The target is a eukaryotic serine/threonine-protein phosphatase.

Target sequence: MDMLDVNVDSIIERLLEVRGTRPGKQVQLGENEIRYLCLTAREICMSQPILLDLEAPIKICGDIHGQYYDLLRLFEYGGFPPESNYLFMGDYVDRGKQSLETICLLLAYKIKYPENFFILRGNHECASINRIYGFYDECKRRYNIKLWKTFTDCFNCLPIAALVDEKIFYP

Starting minibinder sequence: MVVKLPKKDRDLVKRVAKNFYGDKGNERVNRYFDYMIQIKASDAEILIDPITGKKVSRKEAKEYLKRMEKEVDEIEQ

This is the structural model for those sequences.
Amino acid sequence: MDMLDVNVDSIIERLLEVRGTRPGKQVQLGENEIRYLCLTAREICMSQPILLDLEAPIKICGDIHGQYYDLLRLFEYGGFPPESNYLFMGDYVDRGKQSLETICLLLAYKIKYPENFFILRGNHECASINRIYGFYDECKRRYNIKLWKTFTDCFNCLPIAALVDEKIFYP
Amino acid sequence: MVVKLPKKDRDLVKRVAKNFYGDKGNERVNRYFDYMIQIKASDAEILIDPITGKKVSRKEAKEYLKRMEKEVDEIEQ
Repeated sequence: MDMLDVNVDSIIERLLEVRGTRPGKQVQLGENEIRYLCLTAREICMSQPILLDLEAPIKICGDIHGQYYDLLRLFEYGGFPPESNYLFMGDYVDRGKQSLETICLLLAYKIKYPENFFILRGNHECASINRIYGFYDECKRRYNIKLWKTFTDCFNCLPIAALVDEKIFYP
Repeated sequence: MVVKLPKKDRDLVKRVAKNFYGDKGNERVNRYFDYMIQIKASDAEILIDPITGKKVSRKEAKEYLKRMEKEVDEIEQ
């Protein structure tokens, strides 16, 4: 019921509203909205191959590690979806202070543009790692541990590699 | 990391990925692909199982690749 009222466009709009503000300003989504992002993105990834076969042109992006304002700058430079196609190489969470905003924007774009936006599983999209390096603590502080487990279920379904032309990208 | 595989190996990984699905299928595909990458990247005799994190011999990993490829051949026949 609650998830039937979730509007991914509204989530993206609120995540992007902090563009141009002082880095560090947070976006606090509803817990039900984050759960929707995790479950829906999980379903999409389960319907797609775990080894992706992608076509150029596509922008290939490395580690973000919770640097949400770096992710916003990346999109400002490269074009906000769907202006450009994207492949992210994992390691979205941990170390930085805004892993939640980072992963939520990525999941929201995966939901909205499932054939033009791709996120691979990095080593930090794993409970044993992100239990230690920041993401668990961020989830516990801003929400709860149950939500962290929901992210874990989503991360377990992310694709592991992508073929683009003759090259294989493997986080 | 970026890996450029010969067309034969690229075709093999695509075939394996197409024929195994679901949670267990995805683990098998992950293991297949990761072992192939580790074998191609060096001559190391000890590899790492991507699912369990435990050590696997190079010989065992190569045997796993052959078993998966045989299963794919059987499925597609």

All structures and effects described here are computed predictions, and no binding has been measured.

## Candidate 1: A17R

A17R, in the binder's first helix, is predicted to weaken binding. Alanine rests against target L51, while the mutant cannot be placed reliably. A long, charged side chain probably fits this hydrophobic spot poorly. The starting design remains the baseline.

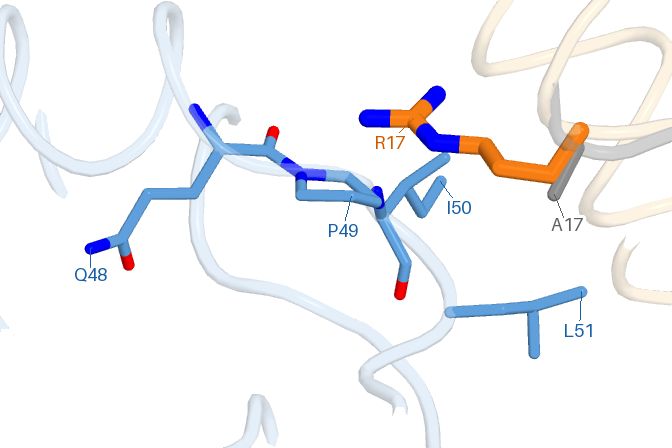
A17R overlaid on the baseline pose near target I50 and L51, with the old side chain gray, the new one orange and target residues blue. Here and below, any dashes link polar atoms that lie close in one sampled model; some don't hold up in repeat predictions, and the text doesn't count them.

## Candidate 2: F33N

With F33N, in the second helix, predicted binding is greatly reduced. Phenylalanine covers target L51, A161, I168 and Y170. The mutant's position is uncertain, but a small polar amide is presumably a poor partner for this hydrophobic patch.

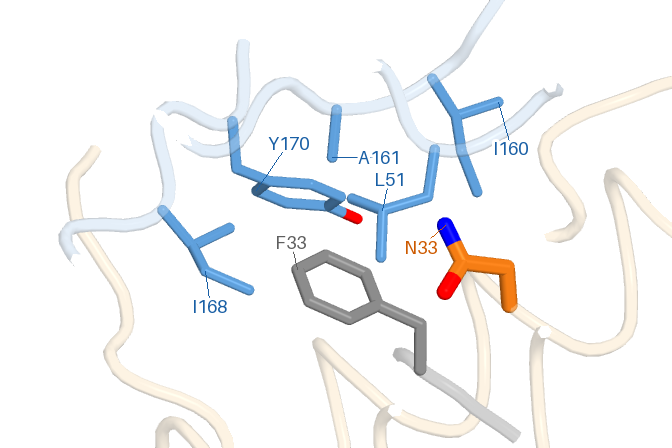
F33N beside target L51, A161, I168 and Y170.

## Candidate 3: L5K and D34G

Together, L5K and D34G are predicted to weaken binding sharply. Binder L5, in a loop, touches target I168, and D34, in the second helix, hydrogen-bonds to target Y170. No dependable complex emerges for the mutant. Charge beside a hydrophobic residue or a helix loosened by glycine could be responsible, and the effects cannot be separated.

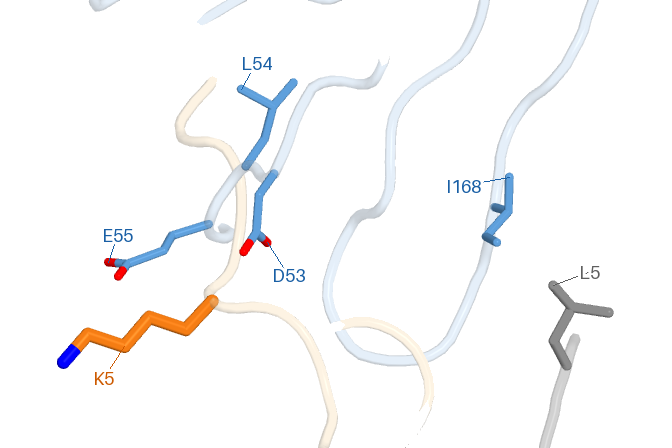
L5K overlaid on the baseline pose near target D53, L54, E55 and I168.

## Candidate 4: F33H

F33H greatly reduces predicted binding. Histidine retains an aromatic ring, yet the binder again has no trustworthy placement. A ring alone seems insufficient: histidine's polarity probably disfavors the patch around target L51 and I168.

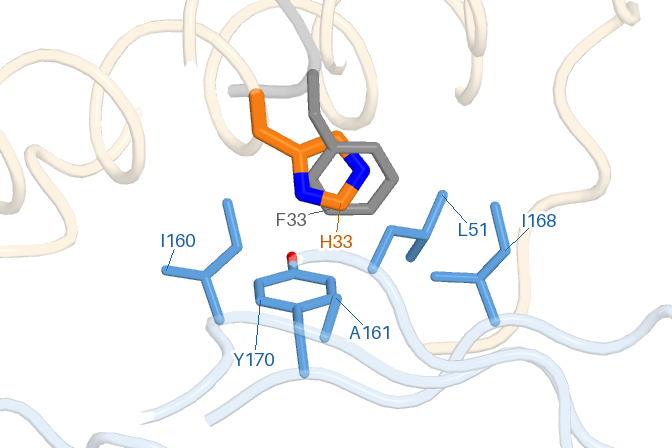
F33H beside target L51, A161, I168 and Y170.

## Candidate 5: N26R

N26R, in the second helix, is predicted to strengthen binding greatly. Asparagine contacts only target I50. Arginine keeps that contact, reaches target M46 and hydrogen-bonds to the target backbone at C45, Q48 and C157. Its length and guanidinium group, a good donor to carbonyl oxygens, plausibly explain the gain. This candidate becomes the baseline.

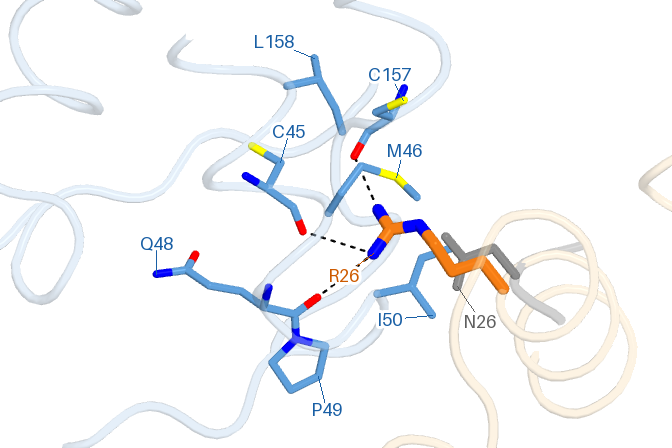
N26R among target C45, M46, Q48, I50 and C157.

## Candidate 6: F33I

Predicted binding is greatly improved by F33I. Of phenylalanine's target partners, isoleucine retains only Y170 in this model. Elsewhere, binder L5 gains a backbone hydrogen bond to target E166, and binder R10 and A17 settle against target L163 and L51, although binder R26 loses target C45, M46 and Q48. A smaller side chain that is still hydrophobic may let the binder seat better. F33I is carried forward.

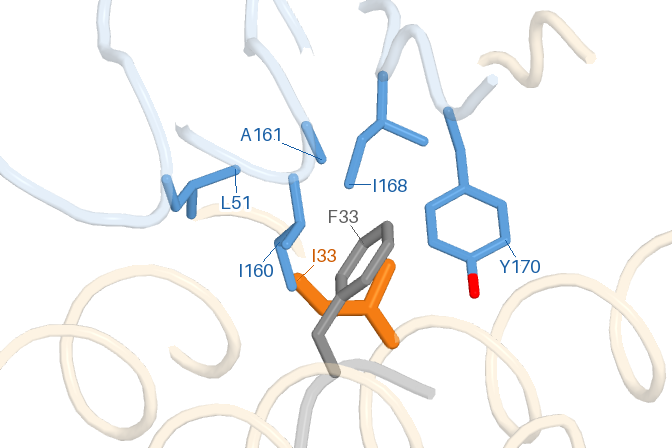
F33I beside target L51, A161, I168 and Y170.

## Candidate 7: I37V

I37V, further along the second helix, leaves predicted binding essentially unchanged. Isoleucine touches target I168 and Y170, whereas the shorter valine reaches only I168. The lost contact appears dispensable, and the baseline keeps I37.

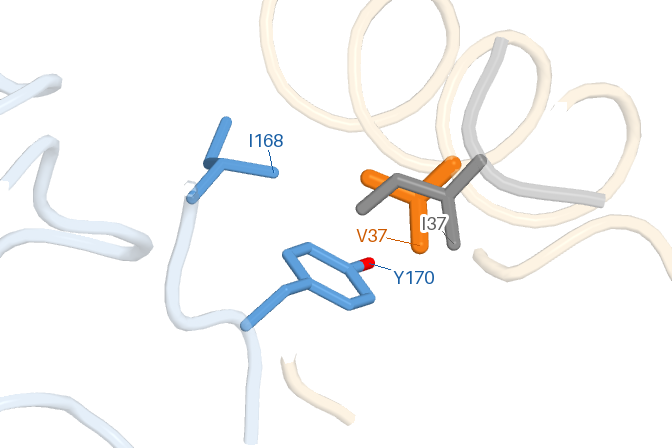
I37V next to target I168 and Y170.

## Candidate 8: R10H

R10H, in the first helix, is predicted to weaken binding severely. Arginine lies against target L163 and E166, but histidine keeps only L163. Binder K4 also loses its packing and salt bridge with E166. A shorter, mostly neutral side chain seems ill suited to this acidic loop.

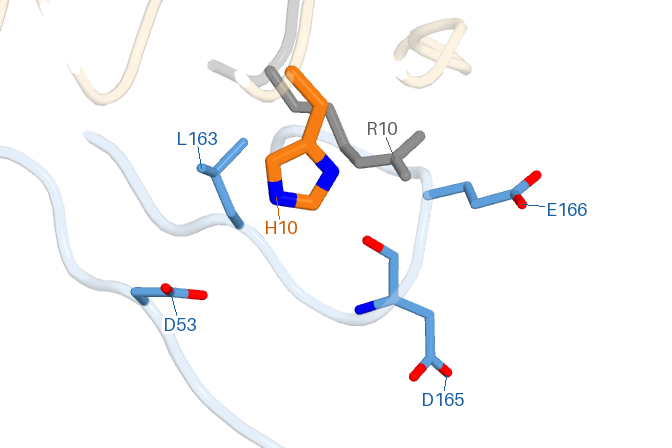
R10H near target L163, D165 and E166.

## Candidate 9: R10K

With R10K, predicted binding is reduced. Lysine stays on target L163 and hydrogen-bonds to the backbone of target D165, but its contact with E166 and the binder's K4 salt bridge are both missing. Positive charge apparently replaces only part of what arginine supplies.

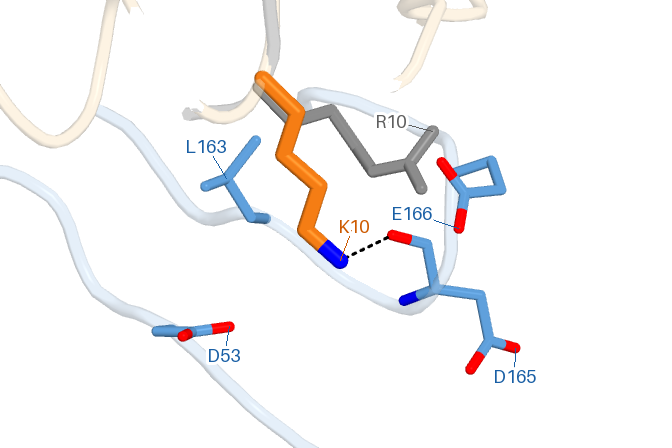
R10K near target L163, D165 and E166.

## Candidate 10: V3W

Predicted binding falls steeply with V3W, in the binder's strand. The backbone hydrogen bond to target I168 persists, and tryptophan adds packing on that residue, so the contacts do not explain the loss. Valine's strong preference for strands may matter.

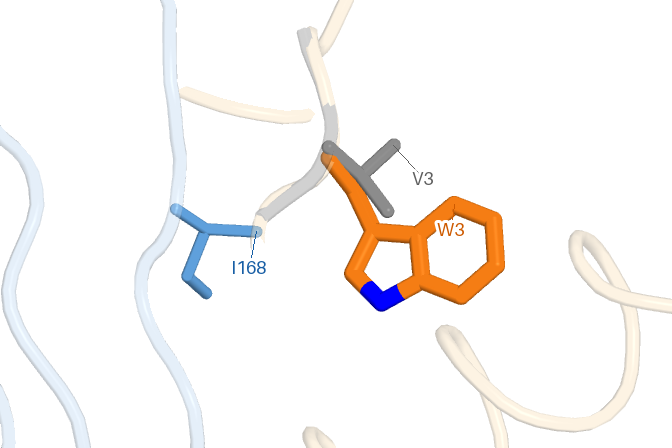
V3W alongside target I168.

## Candidate 11: D34S and I37V

Combining D34S and I37V is predicted to strengthen binding. Serine gives up aspartate's hydrogen bond to target Y170 but still touches it, while valine keeps Y170 and leaves target I168. Since I37V alone is neutral, the gain probably comes from D34S or from the pairing, perhaps by removing charge beside a hydrophobic surface. Both mutations enter the baseline.

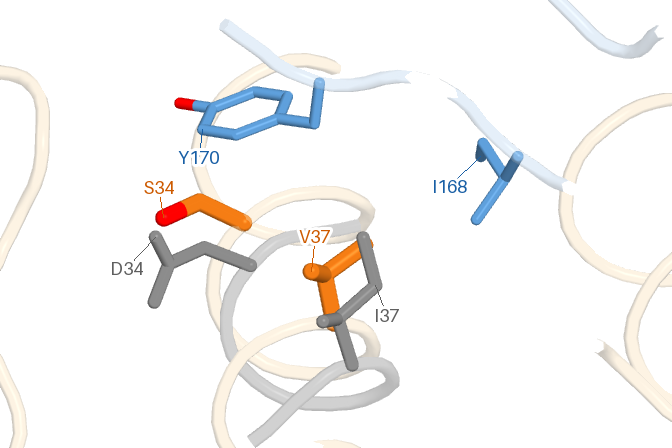
D34S and I37V next to target I168 and Y170.

## Candidate 12: R26V

R26V reduces predicted binding. Valine preserves packing on target I50 and C157 but cannot make arginine's hydrogen bonds to the C157 and L158 backbone. Binder K4 and L5 also disengage from target E166. A new salt bridge from binder D23 to target R42 and new hydrogen bonds from binder N30 apparently do not compensate.

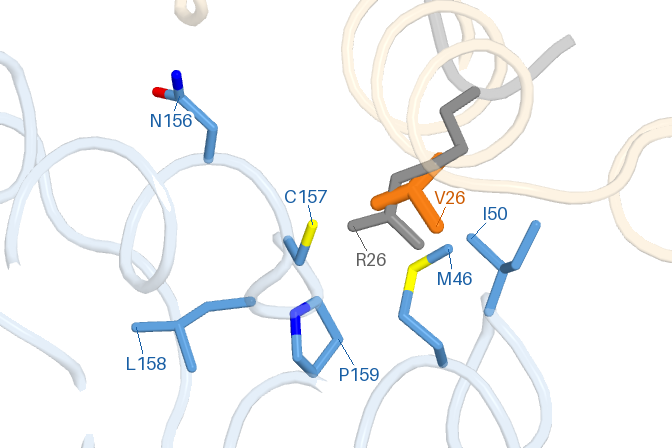
R26V among target I50, C157 and L158.

## Candidate 13: K14L

Predicted binding is about the same with K14L, in the first helix. Lysine forms a salt bridge with target D53 and touches L163, whereas leucine nestles against target L51, D53 and L163. The extra packing may offset the loss of both the salt bridge and binder R10's contact with target E166. The baseline retains K14.

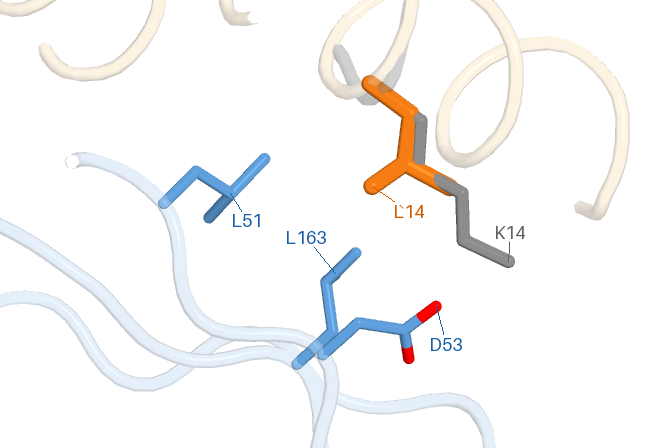
K14L facing target L51, D53 and L163.

## Candidate 14: N30W

N30W, in the second helix, makes no clear difference to predicted binding. Like asparagine, tryptophan touches target I160 and hydrogen-bonds to Y170, and it adds packing on target R121 and Y170. Neighboring contacts rearrange, with binder R26 losing its hydrogen bond to target L158, so gains and losses may cancel. The mutation is not kept.

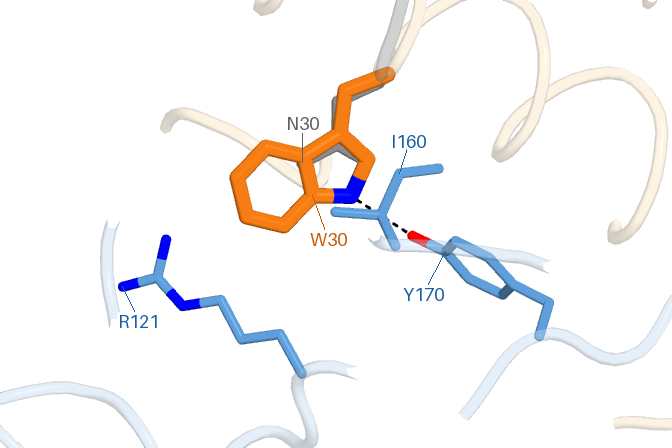
N30W facing target R121, I160 and Y170.

## Candidate 15: V2L

V2L, in the strand, is predicted to weaken binding greatly. Both side chains contact target K167 and F169, although binder V13 loses touch with target L163 in the mutant. That hardly accounts for so large an effect. As at position 3, β-branched valine may support the strand better.

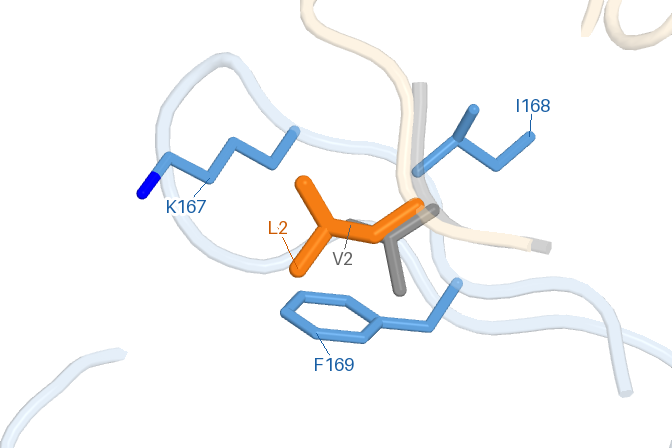
V2L alongside target K167, I168 and F169.

## Candidate 16: L5F

With L5F, predicted binding is reduced. Phenylalanine maintains leucine's backbone hydrogen bond to target E166 and its packing on I168. Binder N30 gains contact with target Y170, but binder V13 and K14 separate from target L163, suggesting that the bulkier ring disturbs the first helix's fit.

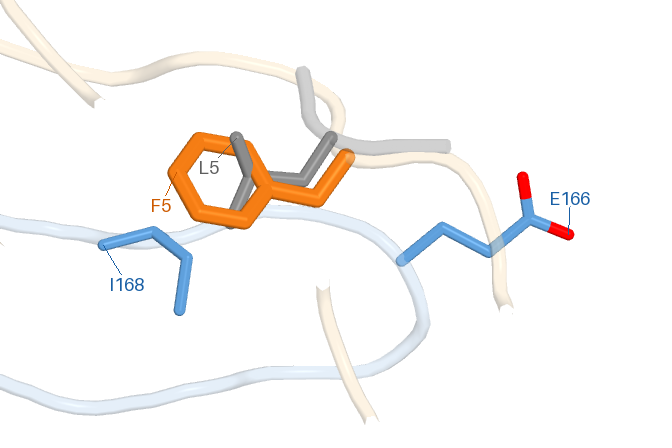
L5F near target E166 and I168.

## Candidate 17: R10M

R10M is predicted to weaken binding. Methionine keeps target L163 but exchanges E166 for I168, and the binder shifts. Binder D23 and R26 gain contacts, while K4 and L5 lose their hold on target E166. Every replacement tried for R10 breaks the K4 salt bridge, so arginine probably helps organize this region.

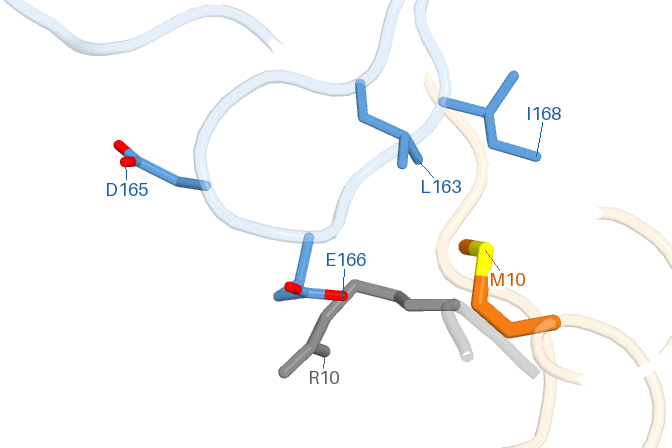
R10M near target L163, E166 and I168.

## What the predictions favor

The best design is candidate 11, which carries N26R, F33I, D34S and I37V. Its interface is modelled with confidence, and its predicted binding is greatly improved over the start.

Final sequence: MVVKLPKKDRDLVKRVAKNFYGDKGRERVNRYISYMVQIKASDAEILIDPITGKKVSRKEAKEYLKRMEKEVDEIEQ

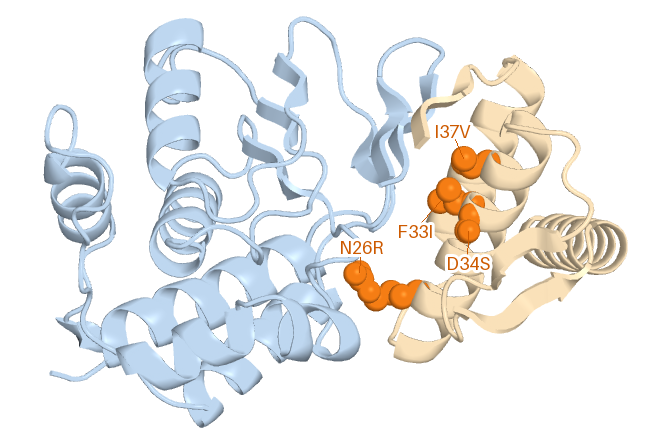
The final complex, with the target pale blue, the binder pale orange and side chains that differ from the start as orange spheres.

The predictions favor a binder strand paired with the target backbone at I168 and Y170, with valine at binder positions 2 and 3 and leucine at 5. In the first helix they favor arginine at 10, beside target L163 and E166, along with an intact salt bridge from binder K4. In the second helix they favor arginine at 26 to reach the target backbone, and a compact hydrophobic isoleucine at 33, which meets target L51, A161 and Y170 in the final model. Serine at 34 with valine at 37 suits the surface around Y170.

Binder position 14 tolerates leucine and position 30 tryptophan, without predicted gain. The changes to avoid are larger side chains at 2, 3 and 5, replacement of R10 or R26, a long charged residue at 17, and polar residues at 33.